Mutations in a nanobody directed at a bacterial thioredoxin family protein

A surface made largely of loops poses an awkward chemical problem. Its exposed backbone groups need hydrogen-bond partners once water is displaced, while the nonpolar side chains between them need close-fitting cover. The site studied here, on a bacterial thioredoxin family protein, combined glycines, methionines and a pair of cysteines with neighbouring helices. All structures and outcomes described were computed, and none was measured by experiment.

Target sequence: MVENEGNSKARESIKSVKVLGLGCSRCKQLENVTRRAIEQLGLDVDFEHVSDPAKISSYGVMSMPALVIDGKVVSYGKVLKTEEVVELLKNLNQ

Starting nanobody (VHH) sequence: QVQLQESGGGLVQAGGSLRLSCTYSGQDVKILAVGWFRQAPGKERETVATIYLDDGVTQYADAVKGRFTISRDNAKDTVYLEMNSLKPEDTAVYYCASESITSGGIVYANWGQGTQVTVSS

Folding the sequences together gives this model.
Amino acid sequence: MVENEGNSKARESIKSVKVLGLGCSRCKQLENVTRRAIEQLGLDVDFEHVSDPAKISSYGVMSMPALVIDGKVVSYGKVLKTEEVVELLKNLNQ
Amino acid sequence: QVQLQESGGGLVQAGGSLRLSCTYSGQDVKILAVGWFRQAPGKERETVATIYLDDGVTQYADAVKGRFTISRDNAKDTVYLEMNSLKPEDTAVYYCASESITSGGIVYANWGQGTQVTVSS
């Protein structure tokens, strides 16, 4: 039994997942696969599809759709498969 | 660092057209995409259109679909925004920006200085 020593951040769970996109079919597809991945893992996160051009601009992202986890852009300009999003979420939730 | 210069702005009547140009240059970095953004007085800057430089895939904000066209000329290191059927609500400072990646995999954006577009009613 090994404990993480003295770090309140060591096991912080994911709180926010966003898909950025201007409303294209690939943006909707990434939204769908991301929702499925969240459901498969049983995560309790705030999910949002951000399509407001001003909000998207604030992230500085041009390669859409993009995936943002807890404020960090983790994927640019592609539609991931559900399994790939599951792996991303598992790796970041550790 | 990537340098971007916008040109082609000006005053135009409603229903008219303008073509904006964005010429980019820079150090040994890979530019992935270029985007056009706009900011009207008192409003937040918003995404207008983006284009990937390698395959030419484009995306547009709903407000400009069917009226604006983003395109690229990789030989001239230039991205264009053709704006047709212009409306007074298109009045803004238009900025281009590049999305670049360093050899270390860091993605960042560089911004131009902006060009004014004014559409009179």

Residues are numbered sequentially along each chain, without an antibody numbering scheme. In the starting model, binder A33, F37, T50, A97 and E99 gathered around target M62, and binder T50, Q59 and E99 hydrogen-bonded to the target backbone between M62 and M64. Binder E46 and T47 met the target helix at P53, while binder Y52 and V107 rested on target S63 and Y76, respectively. Each design was made from the running best and compared with it.

1. The mutation S to Y at position 98 was predicted to be detrimental. The serine, in the binder's CDR3, had only grazed target M62, and with tyrosine the complex could not be modelled reliably. An aromatic ring may have crowded the neighbouring A97 and E99, both of which lay against that methionine.

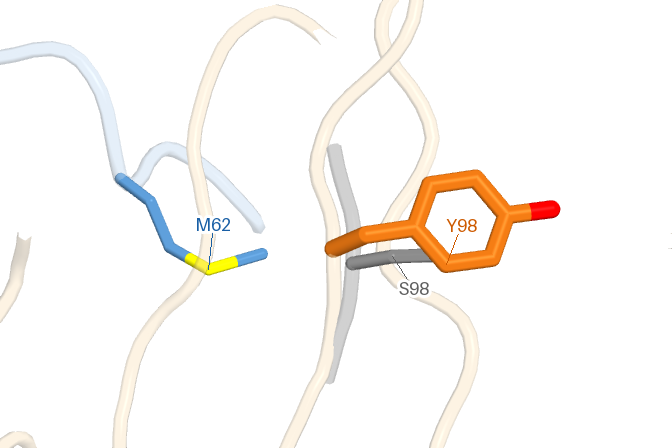
S to Y at binder position 98 near target M62, with the old side chain gray, the new one orange and target residues blue. Only one of the repeated predictions is pictured each time, with dashes for its possible hydrogen bonds; the text goes by what most predictions agree on, which may be fewer bonds.

2. Judged against the running best, the combination of G to V at position 35, V to G at 57 and S to N at 98 greatly diminished predicted binding. Binder G35 (CDR1) and S98 had been at the fringe of target M62, and binder V57 (CDR2) at the fringe of target R26. No dependable arrangement emerged for the variant, and the loss could not be assigned to any one mutation.

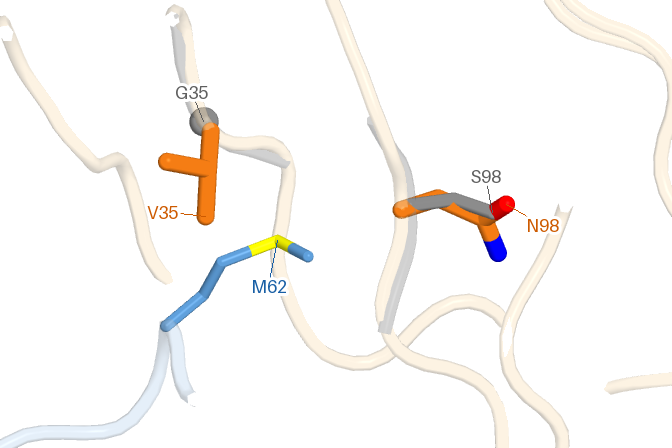
G to V at position 35 and S to N at 98 near target M62, with the variant laid onto the earlier design's pose.

3. In the design carrying V to E at position 34, G to P at 35 and S to V at 98, the modelled interaction with the target was weakened. All three original residues had made only marginal contact with target M62, and the variant's placement was uncertain. A new charge, a constrained backbone and a branched side chain arrived together, so their effects were inseparable.

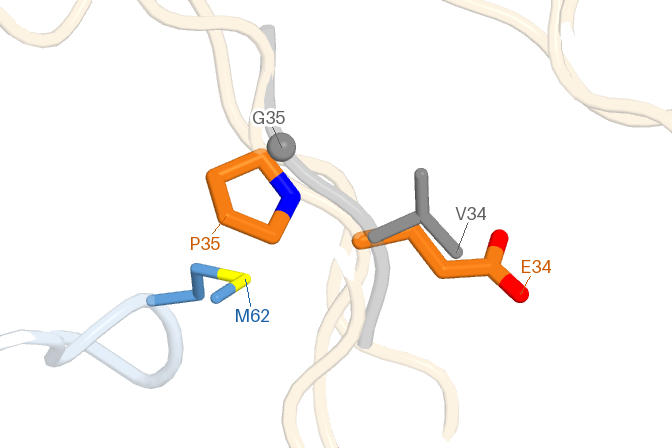
V to E at position 34 and G to P at 35 near target M62, with the variant laid onto the earlier design's pose.

4. Tested alone, V to D at position 34 was predicted to be essentially inconsequential. Aspartate brushed target M62 just as valine had, suggesting that this CDR1 side chain contributed little directly to the interface. The starting design remained the running best.

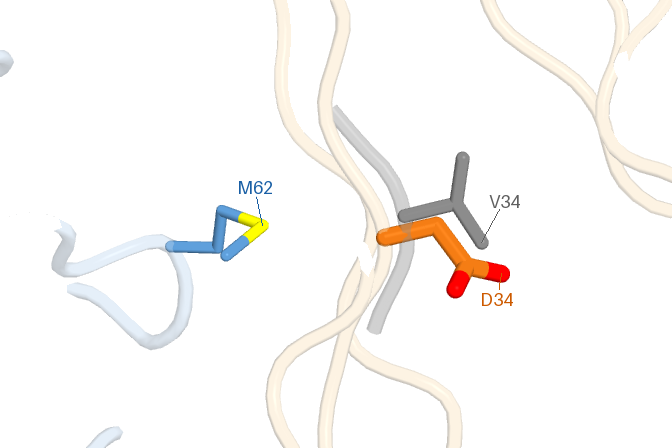
V to D at binder position 34, shown with target M62.

5. Relative to the running best, G to P at position 35 conferred much poorer predicted binding. The glycine had scarcely reached target M62, yet its replacement left no credible model of the complex. Proline removes a backbone hydrogen-bond donor and restricts the chain, so it may have distorted the part of the binder that faced the methionine.

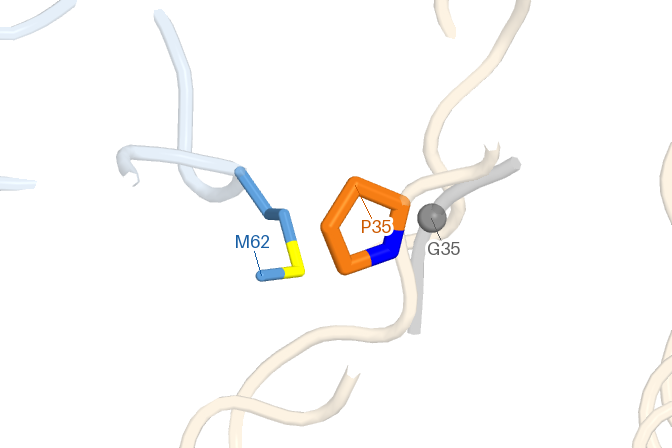
G to P at position 35 near target M62, with the variant laid onto the earlier design's pose.

6. With A to F at position 33, Q to I at 59 and V to Y at 107, the computed interaction was weakened. Binder A33 (CDR1) had lain against target M62, binder V107 (CDR3) against target Y76, and binder Q59 (CDR2) against target M64, whose backbone it hydrogen-bonded. The variant could not be positioned with confidence. Isoleucine's inability to form that bond and crowding by either new ring were all plausible causes.

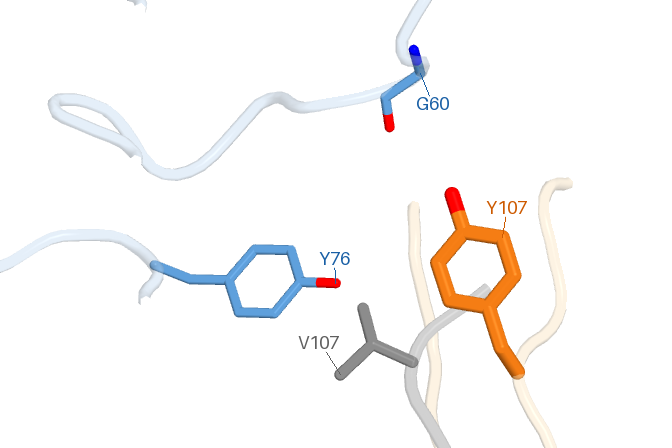
V to Y at position 107 near target G60 and Y76, with the variant laid onto the earlier design's pose.

7. The CDR2 mutations Y to F at position 52, V to W at 57 and Q to Y at 59 were together predicted to be strongly detrimental. Previously, binder Y52 had covered target S63, V57 had just reached target R26, and Q59 had bonded to the backbone of target M64. No trustworthy complex was obtained afterwards. The added bulk or the loss of the glutamine amide may have been responsible, but this design did not distinguish them.

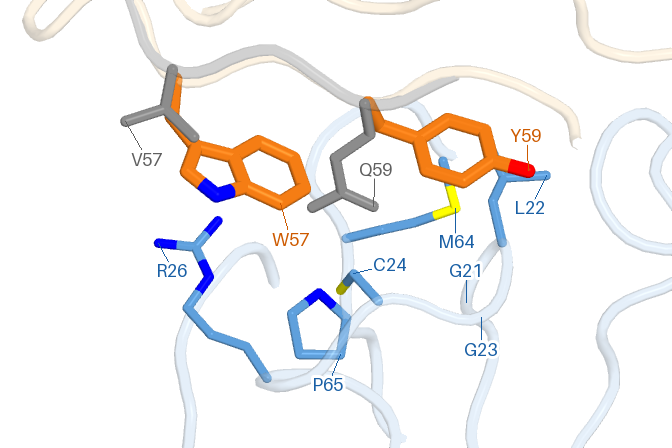
V to W at position 57 and Q to Y at 59 near target L22, C24, R26 and M64, with the variant laid onto the earlier design's pose.

8. Against the running best, V to P at position 34, G to A at 35 and S to D at 98 sharply reduced predicted binding. The slight contacts of these binder residues with target M62 gave way to an unresolved binding mode. Every design that had altered G35 had now fared poorly, consistent with a need for glycine, although the other two mutations could equally have contributed here.

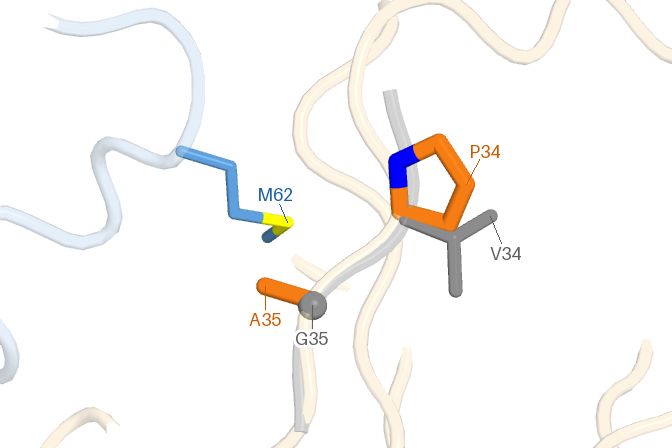
V to P at position 34 and G to A at 35 near target M62, with the variant laid onto the earlier design's pose.

9. In the variant with S to I at position 98, the predicted interaction was weakened. Serine's glancing contact with target M62 was replaced by no reliable contacts, since the binder's placement was doubtful. As both isoleucine and tyrosine had been unfavorable alone, a small side chain here probably helped to maintain the shape of CDR3.

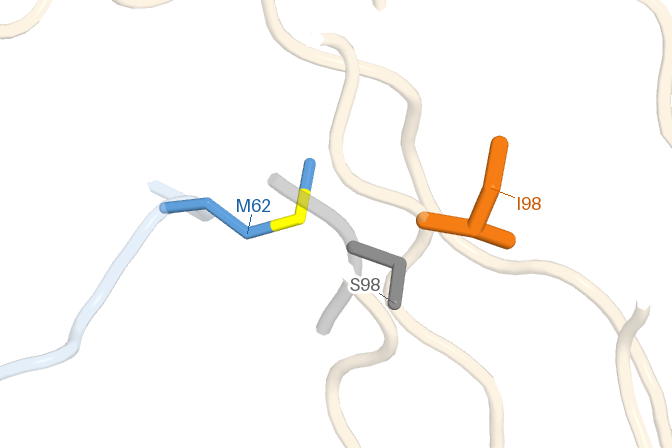
S to I at binder position 98, shown with target M62.

10. The mutation A to R at position 109 proved highly detrimental in the prediction. This CDR3 alanine had sat at the edge of target G60 and M62, and the arginine variant adopted no convincing pose. A long, charged side chain may have found neither room nor a suitable partner beside that uncharged loop.

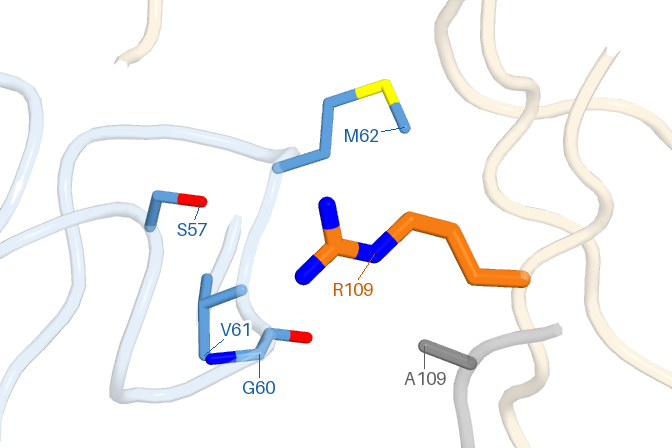
A to R at binder position 109, shown with target S57, G60, V61 and M62.

11. Compared with the running best, Q to M at position 59 greatly diminished computed binding. The binder's glutamine had both leaned on target M64 and hydrogen-bonded to its backbone, whereas the methionine variant could not be placed securely. Methionine has a similar length but no amide, which suggested that the polar bond mattered. The same reading fitted the earlier designs containing isoleucine or tyrosine here.

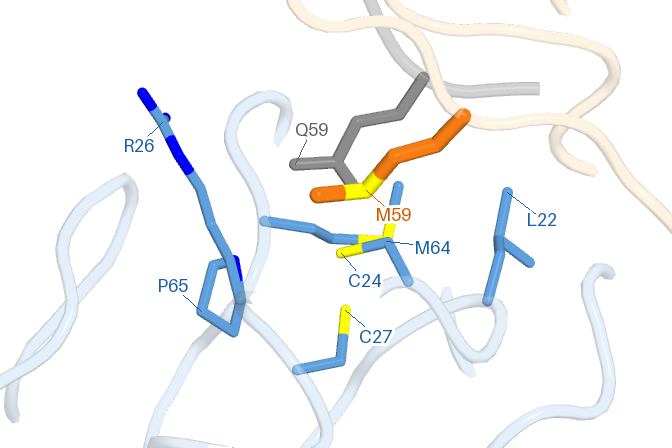
Q to M at binder position 59, shown with target L22, C24, R26, C27, M64 and P65.

12. In the design combining A to G at position 33, Y to L at 52 and V to T at 57, the modelled interaction was greatly strengthened. Binder G33 exchanged alanine's contact with target M62 for a backbone hydrogen bond to target S63. Binder L52 kept the contact with S63 and also reached target G77, while binder T57 lay against target R26 and hydrogen-bonded to it, where valine had hardly made contact.

Elsewhere, binder R45 gained hydrogen bonds to target S57, and binder T50 lost its bond to the M62 backbone but came to rest on target M64. Smaller residues at 33 and 52 may have let the binder settle closer, although no single mutation could be credited. All three were carried forward in the new running best.

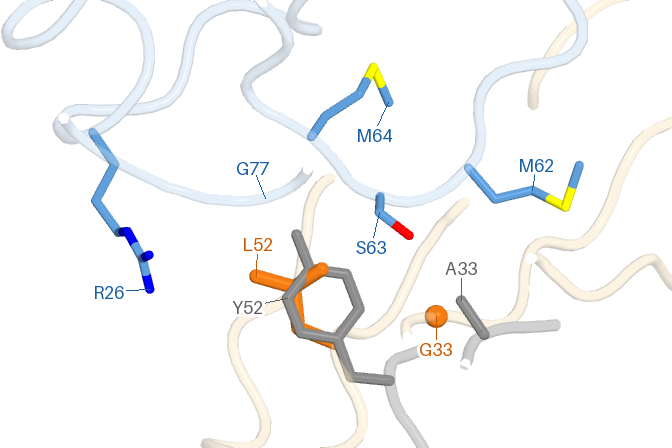
A to G at position 33 and Y to L at 52, shown with target R26, M62, S63, M64 and G77.

13. The mutation T to Y at position 57 was predicted to be severely detrimental. The binder's threonine had supplied both a hydrogen bond and close contact to target R26, and with tyrosine no well-defined complex was found. The contacts did not establish why the ring was not accommodated in this design, and threonine was retained.

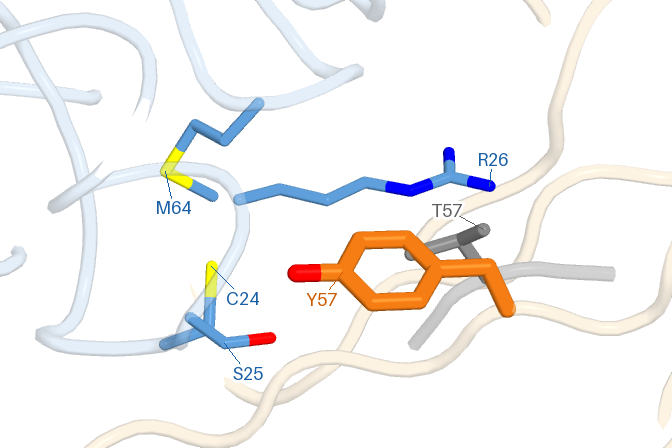
T to Y at binder position 57, shown with target C24, S25, R26 and M64.

14. Judged against the running best, V to D at position 34 conferred improved predicted binding. Like valine, the aspartate only skimmed target M62, and the one change elsewhere was a lost contact between binder E99 and target V61. The contacts therefore did not explain the gain. Since the same mutation had been neutral in design 4, its effect apparently depended on the surrounding sequence. D34 was carried forward.

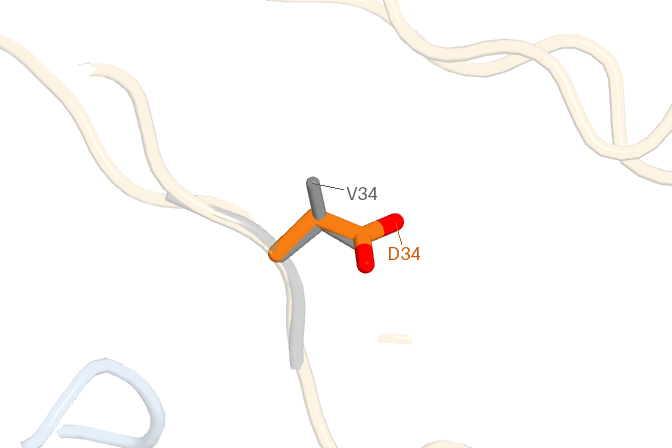
V to D at binder position 34, with no target residue close enough to be drawn.

15. In the variant with A to F at position 109, the computed interaction was greatly weakened. The binder's alanine had again lightly touched target G60 and M62, and phenylalanine left the complex without a reliable geometry. With both a charged and a nonpolar replacement unfavorable, limited space was the simplest inference.

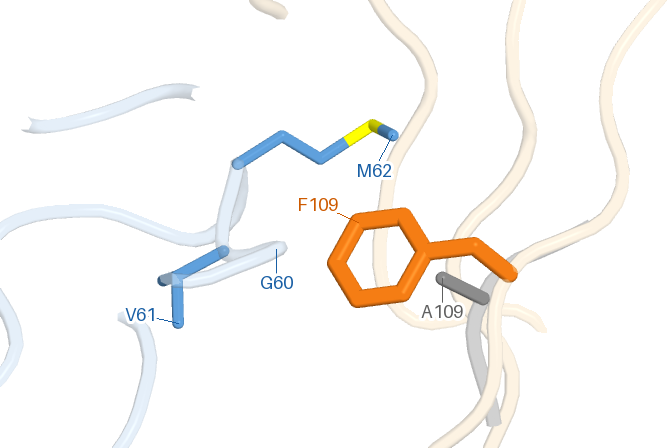
A to F at binder position 109, shown with target G60, V61 and M62.

16. Together, G to A at position 35, T to V at 50 and E to S at 99 were predicted to be very detrimental. Binder G35 had bordered target M62, and binder T50 had lain against M62 and M64. Binder E99 had hydrogen-bonded to the backbone of target M62 and S63 and to the S63 side chain, while resting on M62 and Y76. The variant's pose was indeterminate. Serine was probably too short to maintain that network, but the accompanying mutations prevented a firm attribution.

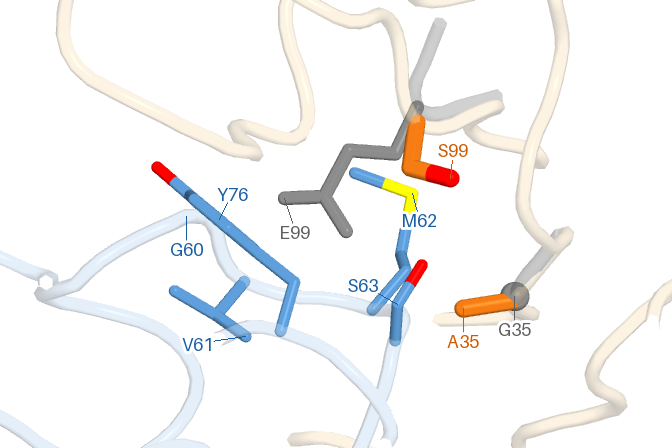
G to A at position 35 and E to S at 99 near target M62, S63 and Y76, with the variant laid onto the earlier design's pose.

17. Against the running best, which now carried D34, T to Y at position 57 improved predicted binding. The binder's threonine had by this stage made only a hydrogen bond to target R26. Tyrosine lay against target C24 and R26 and hydrogen-bonded to target S25 and the R26 backbone, so its ring and hydroxyl appeared to suit this partly polar patch. Design 13 had differed only in having V34, so the benefit seemed conditional on D34, for reasons the contacts did not reveal. Y57 was carried forward.

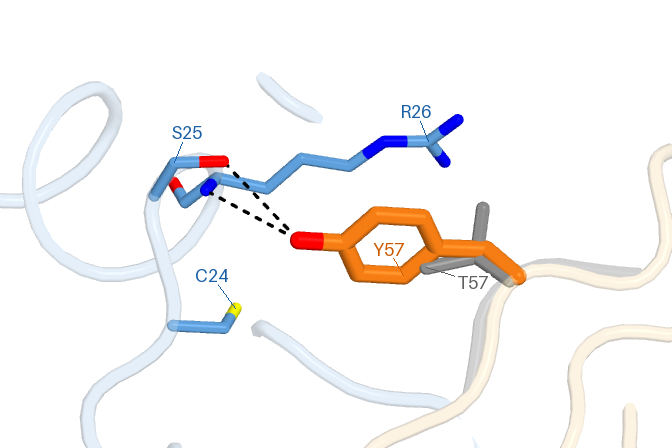
T to Y at binder position 57, shown with target C24, S25 and R26.

Design 17 was the best overall, with a confidently modelled interface and far better predicted binding than the starting nanobody. It carried A to G at position 33, V to D at 34, Y to L at 52 and V to Y at 57.

Final sequence: QVQLQESGGGLVQAGGSLRLSCTYSGQDVKILGDGWFRQAPGKERETVATILLDDGYTQYADAVKGRFTISRDNAKDTVYLEMNSLKPEDTAVYYCASESITSGGIVYANWGQGTQVTVSS

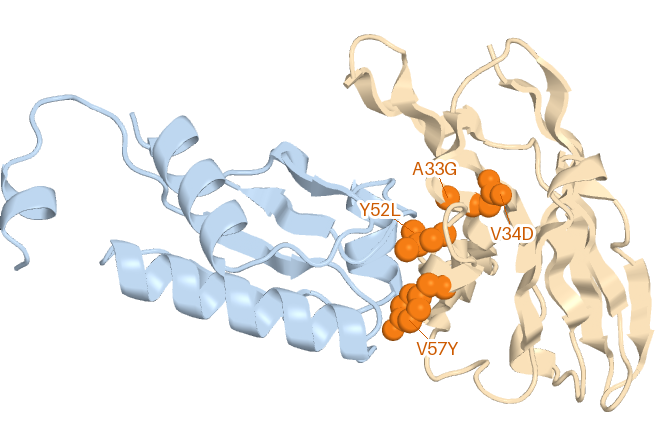
The whole final complex, with the target pale blue, the binder pale orange and the side chains that differ from the start as orange spheres.

The predictions favored a binder that covered target M62 and M64 while satisfying the backbone of their loop. Binder F37, T50 and A97 provided the cover, and E99, Q59 and the backbone of G33 provided hydrogen bonds. The amide at 59 had direct support from a single mutation, whereas the case for a long polar side chain at 99 rested mainly on its contacts. Modest aliphatic residues, binder L52 and V107, met target G77 and Y76, respectively, and binder E44 to T47 and A61 held the target helix from P53 to S57.

Around target C24 to R26, the models favored a residue at binder position 57 able both to pack and to hydrogen-bond, with binder D55 forming a salt bridge to R26. Tyrosine at 57 was preferred only alongside D34. The predictions argued against proline at 35, where glycine was the safest choice, against bulky side chains at 98 and 109, and against removing the amide at 59. Small residues at the margin of target M62 were generally best left small, however little contact they appeared to make.